Scientist: The target is a 4-vinyl reductase 4VR domain-containing protein from a Candidatus Woesearchaeota archaeon, possibly just one domain of it: MLSAFLKKLLFARQLFMTDGKIEILGKKQIMLPSDIVVALQSLDEKRYYSVVKEGIHSNLTDYAKRIGATNEGMLKVTEEIFETFGLGKPEIIVLDQKKKSAVVRFHAPPIAEACMENKFKECILLPAALAGMFSFLFNKDVDCASVACNTKGALCEYVVK

The starting binder is this nanobody: QVQLQESGGGLVQAGGSLRLSCVASGRSFSDDAMVWFRQAPGKERKFVAAILDESTNYAESVKGRFTISRDNAKNTVHLQMNSLKPEDTAVYYCHSVDLEGPDSYWGKGTQVTVSS

In silico complex, binder last:
């Protein structure tokens, strides 16, 4: 079953899976289990955060150019990309364009499970991805930290500023 | 030492209005994001409305019917609920997010019941 976003990409010829290649919106992809991607944080959490943040920012910049959207016009598309790529479903509680800050609830069961399986106290992938996302959307370098993870499983609150 | 206390809940007929209040104590909350959530029996807490400075955000299901506001002099946040529907029946929780630190706080909740 394909999401409406994936069906749109398929019909617009922006999704290819042939000859050992996977391309989405002109960017090459590989499919890896989430536990492998999350486990890499154990090598160096600070560098992991920076690499993920910068990578998300760079890829969103390229996606925006490809579809002809402004940074601000990319908000809904970015939420769809995060959900479609398995990062989870961000819910923006507060968005302050003047102060370039946000409060986000992030529902990400697969990433949370991978972090628990690796026994990490904090899952760095999600705040790093949000920092990249909002640095792109705000056109300003911002960072992200968790405030609380207060549901069973995979729901956490994050502050971006 | 930080406490959030909701009030203003009760029983109301469909189409009616209620005004919820959340009084914060222990420190100033003027720089916090203040949020209303609601929880129906057996369901997860769901976002209703939020305010940070002058910026507001609303869940789609309440947009146009509910208005969040704050009075920083009284350290209080309000939720004006108009055109109430039975689906709005829930415990309403006040929630604060400290943007300067890692803390967030929840009130104990106030019951809102909307009869048809």
């Amino acid at each position: 079953m394909l999401s409406a976003f994936l069906k749109k990409l398929l019909f617009a010829r922006q999704l290819f899976m042939t000859d050992g290649k996977i391309e989405i919106l002109g960017k090459k992809q590989i499919m890896l289990p989430s536990d492998i991607v999350v486990a890499l944080q154990s090598l160096d959490e600070k560098r992991y955060y920076s690499v993920v943040k910068e990578g998300i920012h760079s890829n969103l910049t390229d996606y925006a150019k490809r579809i002809g959207a402004t940074n601000e016009g990319m908000l809904k598309v970015t939420e769809e990309i995060f959900e479609t790529f398995g990062l989870g479903k961000p819910e923006i509680i507060v968005l302050d364009q003047k102060k370039k800050s946000a409060v986000v609830r992030f529902h990400a069961p697969p990433i949370a499970e991978a972090c628990m399986e690796n026994k990490f106290k904090e899952c760095i992938l999600l705040p790093a991805a949000l920092a990249g996302m909002f640095s792109f959307l705000f056109n300003k370098d911002v960072d992200c930290a968790s405030v609380a993870c207060n549901t069973k499983g995979a729901l956490c609150e994050y502050v971006v500023k | 030492q930080v406490q959030l206390q909701e009030s203003g809940g009760g029983l109301v007929q469909a189409g009616g209005s209620l005004r919820l209040s959340c009084v914060a104590s222990g420190r100033s909350f003027s720089d916090d994001a203040m949020v209303w959530f609601r929880q129906a029996p057996g369901k997860e807490r769901k976002f209703v409305a939020a305010i940070l400075d002058e910026s507001t955000n609303y869940a789609e299901s309440v947009k146009g019917r509910f208005t969040i506001s704050r009075d920083n002099a009284k350290n209080t946040v309000h939720l004006q609920m108009n055109s109430l529907k039975p689906e709005d029946t829930a415990v309403y929780y006040c929630h604060s997010v400290d943007l300067e630190g890692p803390d967030s706080y929840w009130g104990k909740g106030t019951q809102v019941t909307v009869s048809s």

Numbering sequentially along each chain, rather than by an antibody scheme, how does it sit?

Colleague: It lies across the target's strands. The binder's Val35, Phe47 and Ala50 gather around target Ile93, and its Phe37 meets Arg105. CDR2 follows the target from Ile92 to Lys99, while CDR3 reaches Val103, Val147, Glu157, Val159 and Lys161. All structures and binding changes here are computed, not measured.

Scientist: Leu52 in CDR2 rests against target Val94 and Asp96. Which way does predicted binding move with L52P?

Colleague: Downward, so the starting design stays. The mutant has no reliable placement on the target. Proline probably gives up leucine's reach and constrains the loop's backbone.

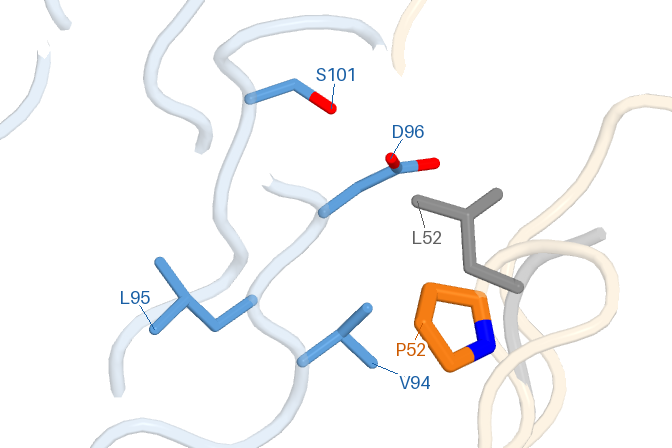
L52P laid onto the earlier design's pose near target Val94, Leu95, Asp96 and Ser101, with the old side chain gray, the new one orange and target residues blue. Here and below, any dashes link polar atoms that lie close in one sampled model; a bond that most other predictions lack is treated as absent in the text.

Scientist: Pro102 in CDR3 only grazes target Val147. Does P102A cost us any predicted binding?

Colleague: No, it gains a great deal and becomes the best design so far. Alanine just brushes target Ser146 and Val147, but over in CDR2, Glu54 gains a salt bridge to target Lys98 and Ser55 a hydrogen bond to the target's Leu95 backbone. Perhaps a less rigid CDR3 lets the whole binder settle better.

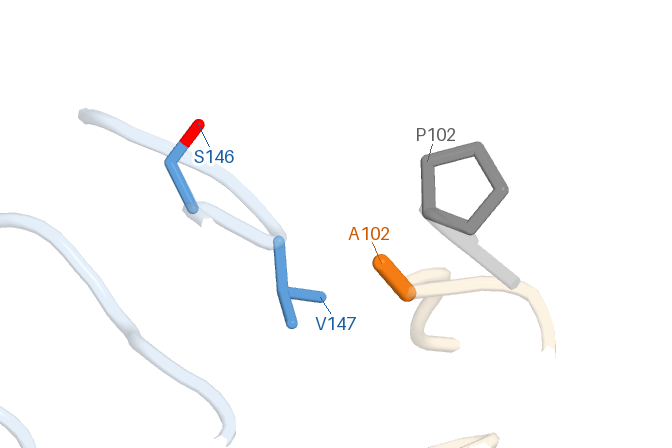
P102A beside target Ser146 and Val147.

Scientist: Leu99 in CDR3 leans on target Val159, and its backbone hydrogen-bonds to Lys161. Is L99K a predicted improvement?

Colleague: No, a large regression, with no dependable docking arrangement. Lysine likely brings an unwelcome charge to a hydrophobic patch, close to the target's positive Lys161.

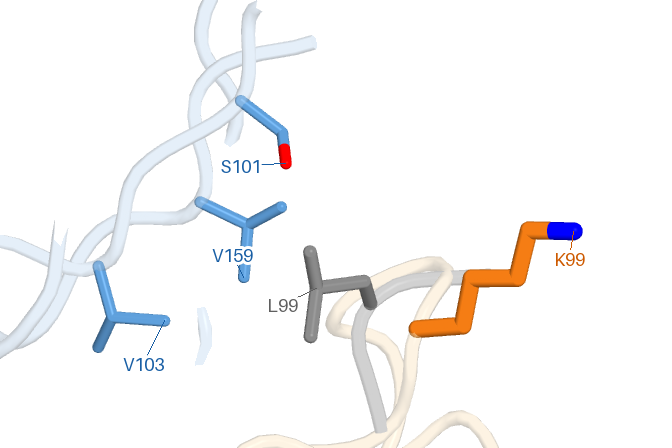
L99K laid onto the earlier design's pose near target Ser101, Val103 and Val159.

Scientist: Asn57 in CDR2 hydrogen-bonds to the backbone of target Ile92 and Ile93, and lies against Ile93. Where does N57L take modelled binding?

Colleague: Sharply downward, and the binder's position becomes uncertain. Leucine is similar in size, but its side chain cannot hydrogen-bond, which probably leaves that strand's backbone without a partner.

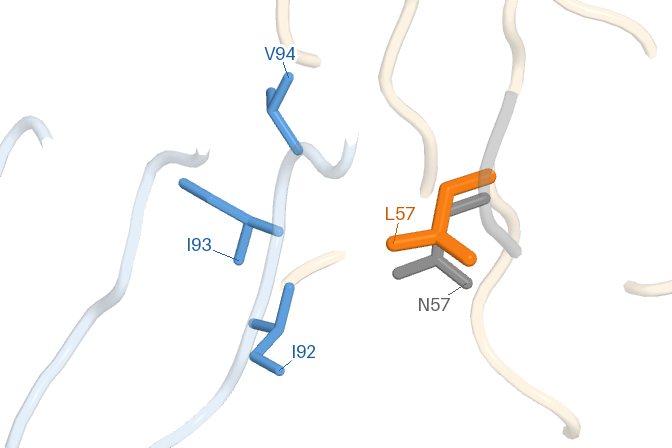
N57L near target Ile92, Ile93 and Val94.

Scientist: Asp31 in CDR1 has no steady contact with the target. Is D31E expected to cost binding?

Colleague: No, it gains, and we carry it forward with P102A. Glu31 forms a salt bridge with target Lys99. The extra methylene apparently brings the same charge within reach.

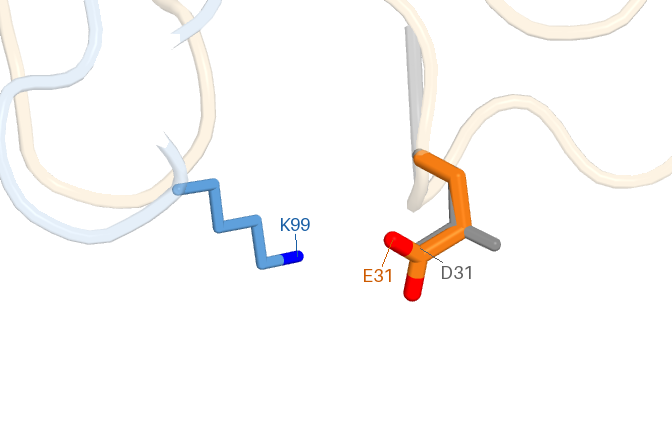
D31E with target Lys99.

Scientist: His95 in CDR3 sits against target Glu157 and hydrogen-bonds to it. Does H95N improve the prediction?

Colleague: No, it is much worse. Asparagine hardly reaches Glu157. The binder also loses Glu31's salt bridge, Ser55's backbone hydrogen bond and a contact between Ala50 and target Val94. Histidine's reach may help position the entire interface.

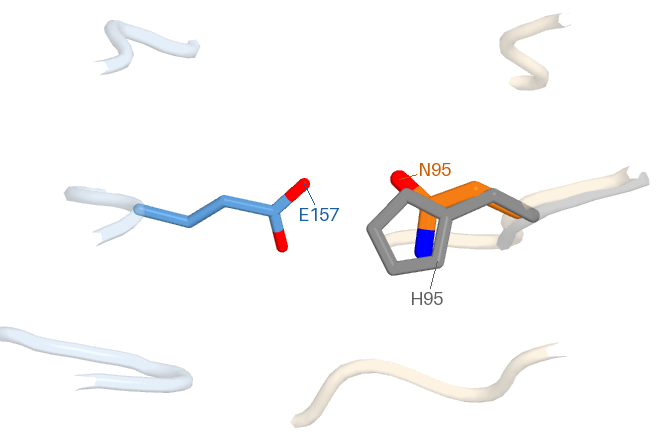
H95N with target Glu157.

Scientist: Ala33 in CDR1 makes only glancing contact with target Val94 and Val103. Which direction does computed binding go with A33Y?

Colleague: Far downward, with no trustworthy bound arrangement. Light contact need not mean spare room, and the tyrosine ring probably crowds those valines.

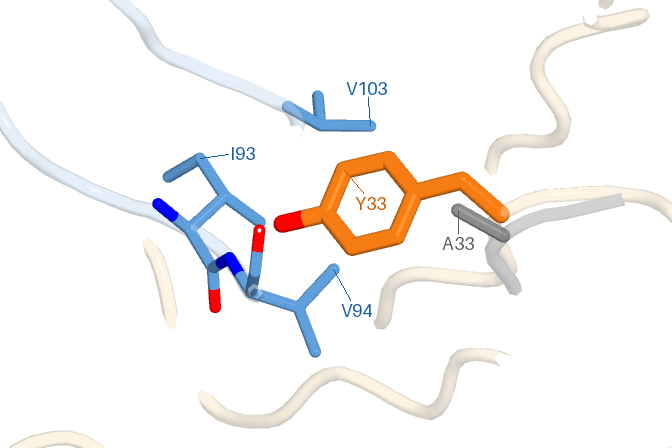
A33Y laid onto the earlier design's pose near target Ile93, Val94 and Val103.

Scientist: Ser55 in CDR2 has that hydrogen bond to the backbone of target Leu95. Does S55F carry a predicted cost?

Colleague: Yes, a heavy one. Phenylalanine lies against target Asp96 and Lys98, but the hydrogen bond goes. So do the contacts of binder Ala50, Leu52 and Asn57 with target Val94, Asp96 and Ile93, respectively. The ring seems to pry CDR2 away from the strand.

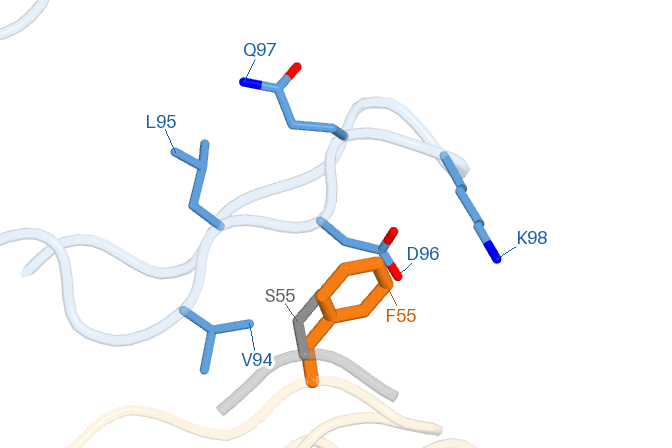
S55F beside the target stretch from Val94 to Lys98.

Scientist: In the best design so far, the binder's Leu99 nestles against both target Val103 and Val159. Does L99W represent a predicted improvement?

Colleague: No, a major regression, and the complex is poorly defined. Being hydrophobic appears insufficient here, since tryptophan's broad ring may not fit where leucine does.

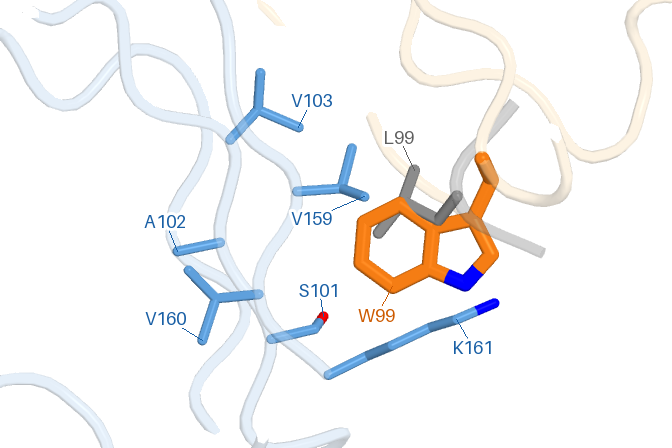
L99W near target Ser101, Ala102, Val103, Val159, Val160 and Lys161.

Scientist: Starting from that same leucine against the two valines, how does expected binding move with L99E?

Colleague: Steeply downward, again without a credible placement. Glutamate could in principle pair with target Lys161, but it is probably a poor cover for the valines.

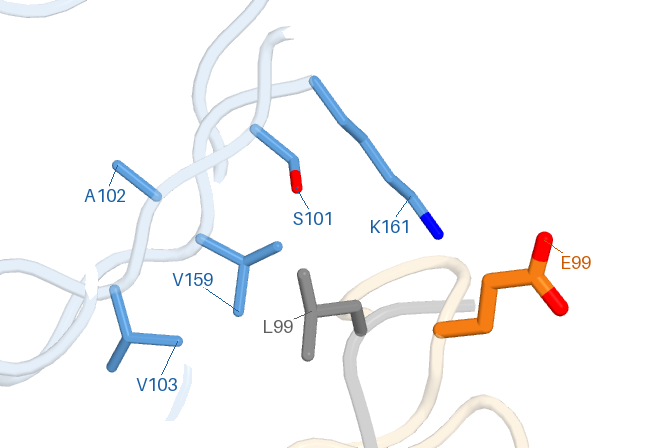
L99E near target Ser101, Ala102, Val103, Val159 and Lys161.

Scientist: Val35 in CDR1 presses against target Ile93. Do we give up any modelled binding with V35R?

Colleague: Yes, a lot, and how the mutant docks is unclear. Arginine likely forces a long, charged side chain into a snug hydrophobic cluster, with the target's positive Arg105 nearby.

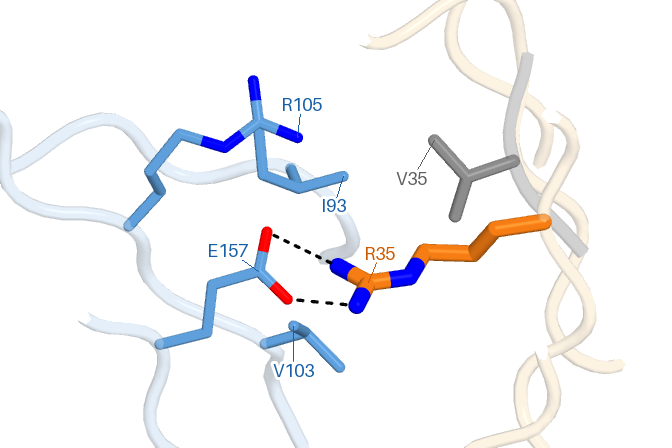
V35R near target Ile93, Val103, Arg105 and Glu157.

Scientist: Asp53 in CDR2 sits close to target Asp96, another negative charge. Is D53N an improvement in predicted binding?

Colleague: Yes, and it joins P102A and D31E in the best design so far. Asn53 hydrogen-bonds to target Asp96 and rests against Lys99. The amide keeps nearly the same shape while apparently turning repulsion into attraction.

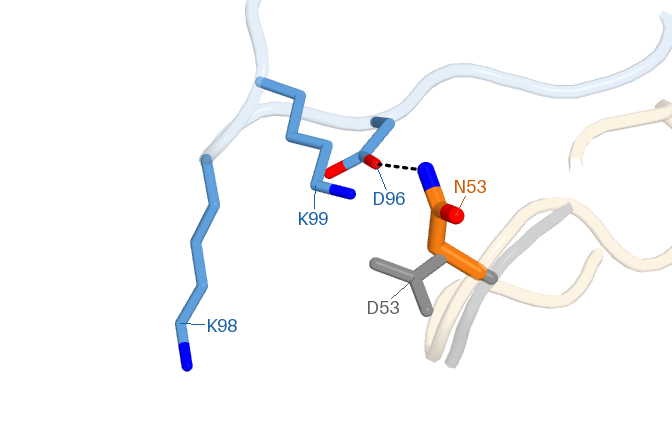
D53N with target Asp96, Lys98 and Lys99.

Scientist: Asp103 in CDR3 just skims target Val147. Which way does D103N shift the prediction?

Colleague: Nowhere; it stays about flat, so we keep aspartate. Asparagine skims the same valine. Unlike at binder position 53, there seems to be no repulsion to relieve.

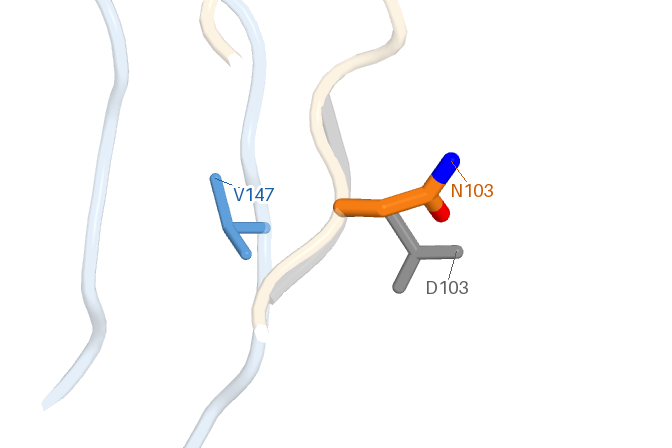
D103N beside target Val147.

Scientist: Back at the binder's Leu99, against target Val103 and Val159, does L99D cost predicted binding?

Colleague: Yes, a large loss. Aspartate does form a salt bridge with target Lys161, and binder Val97 gains contact with target Val147, but position 99 lets go of both valines. Together with the lysine, tryptophan and glutamate mutants, this suggests that a moderately sized hydrophobic side chain matters more here than an ion pair.

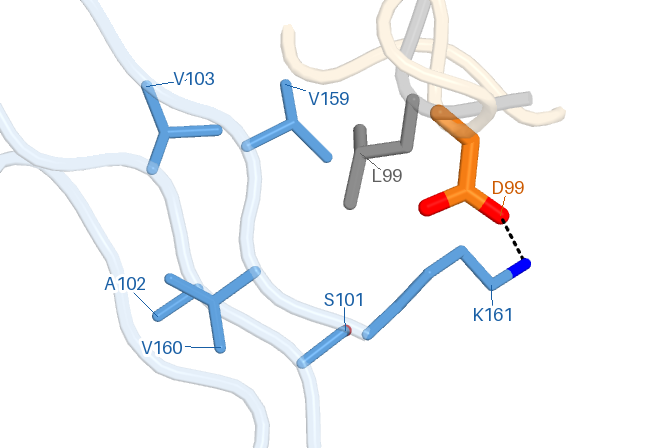
L99D near target Ser101, Ala102, Val103, Val159, Val160 and Lys161.

Scientist: Ser104 in CDR3 lightly brushes target Val147, Ala148 and Glu157. Does S104G improve computed binding?

Colleague: No, it is neither clearly better nor worse, so serine stays. Glycine retains only a faint contact with Val147, and binder Leu99 loses touch with target Val103. The contacts don't explain why that costs so little.

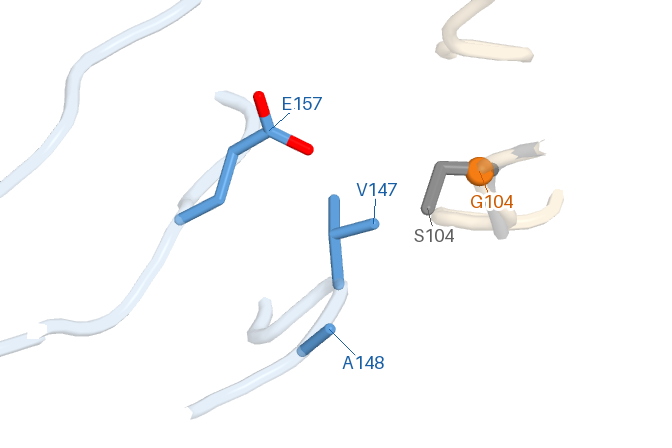
S104G near target Val147, Ala148 and Glu157.

Scientist: Which design comes out best overall?

Colleague: The one with D31E+D53N+P102A, which is predicted to bind far better than the start and has a confidently modelled interface: QVQLQESGGGLVQAGGSLRLSCVASGRSFSEDAMVWFRQAPGKERKFVAAILNESTNYAESVKGRFTISRDNAKNTVHLQMNSLKPEDTAVYYCHSVDLEGADSYWGKGTQVTVSS

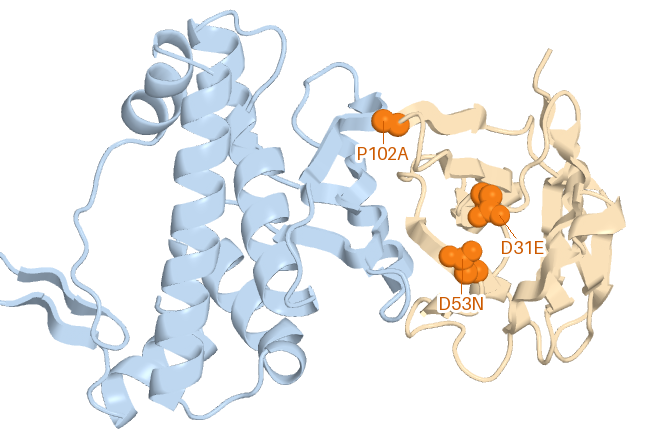
The whole final complex, with the target pale blue, the binder pale orange and the side chains that differ from the start as orange spheres.

Scientist: So what does this target want from a binder?

Colleague: The predictions favor compact hydrophobic contact with its strands. Binder Val35, Phe47 and Ala50 surround target Ile93, Leu52 covers Val94, and Phe37 meets Arg105. In CDR3, Val97 and Leu99 cover target Val103, with the leucine also reaching Val159.

Around these, they favor well-fitted polar groups on the binder: Asn57 and Ser55 for the target's backbone, His95 for Glu157, and neutral Asn53 for Asp96. Binder Glu100 pairs with target Lys161, leaving position 99 free to stay hydrophobic. Glutamate is preferred to aspartate at binder position 31, although its salt bridge is not among the final design's contacts. Binder positions 103 and 104 tolerate the small changes tried.

They argue against proline at binder positions 52 and 102, large rings at 33, 55 and 99, and charge at 35 or 99. They also disfavor an acid facing target Asp96, and any swap that sacrifices the hydrogen bonds of the binder's Asn57 or His95.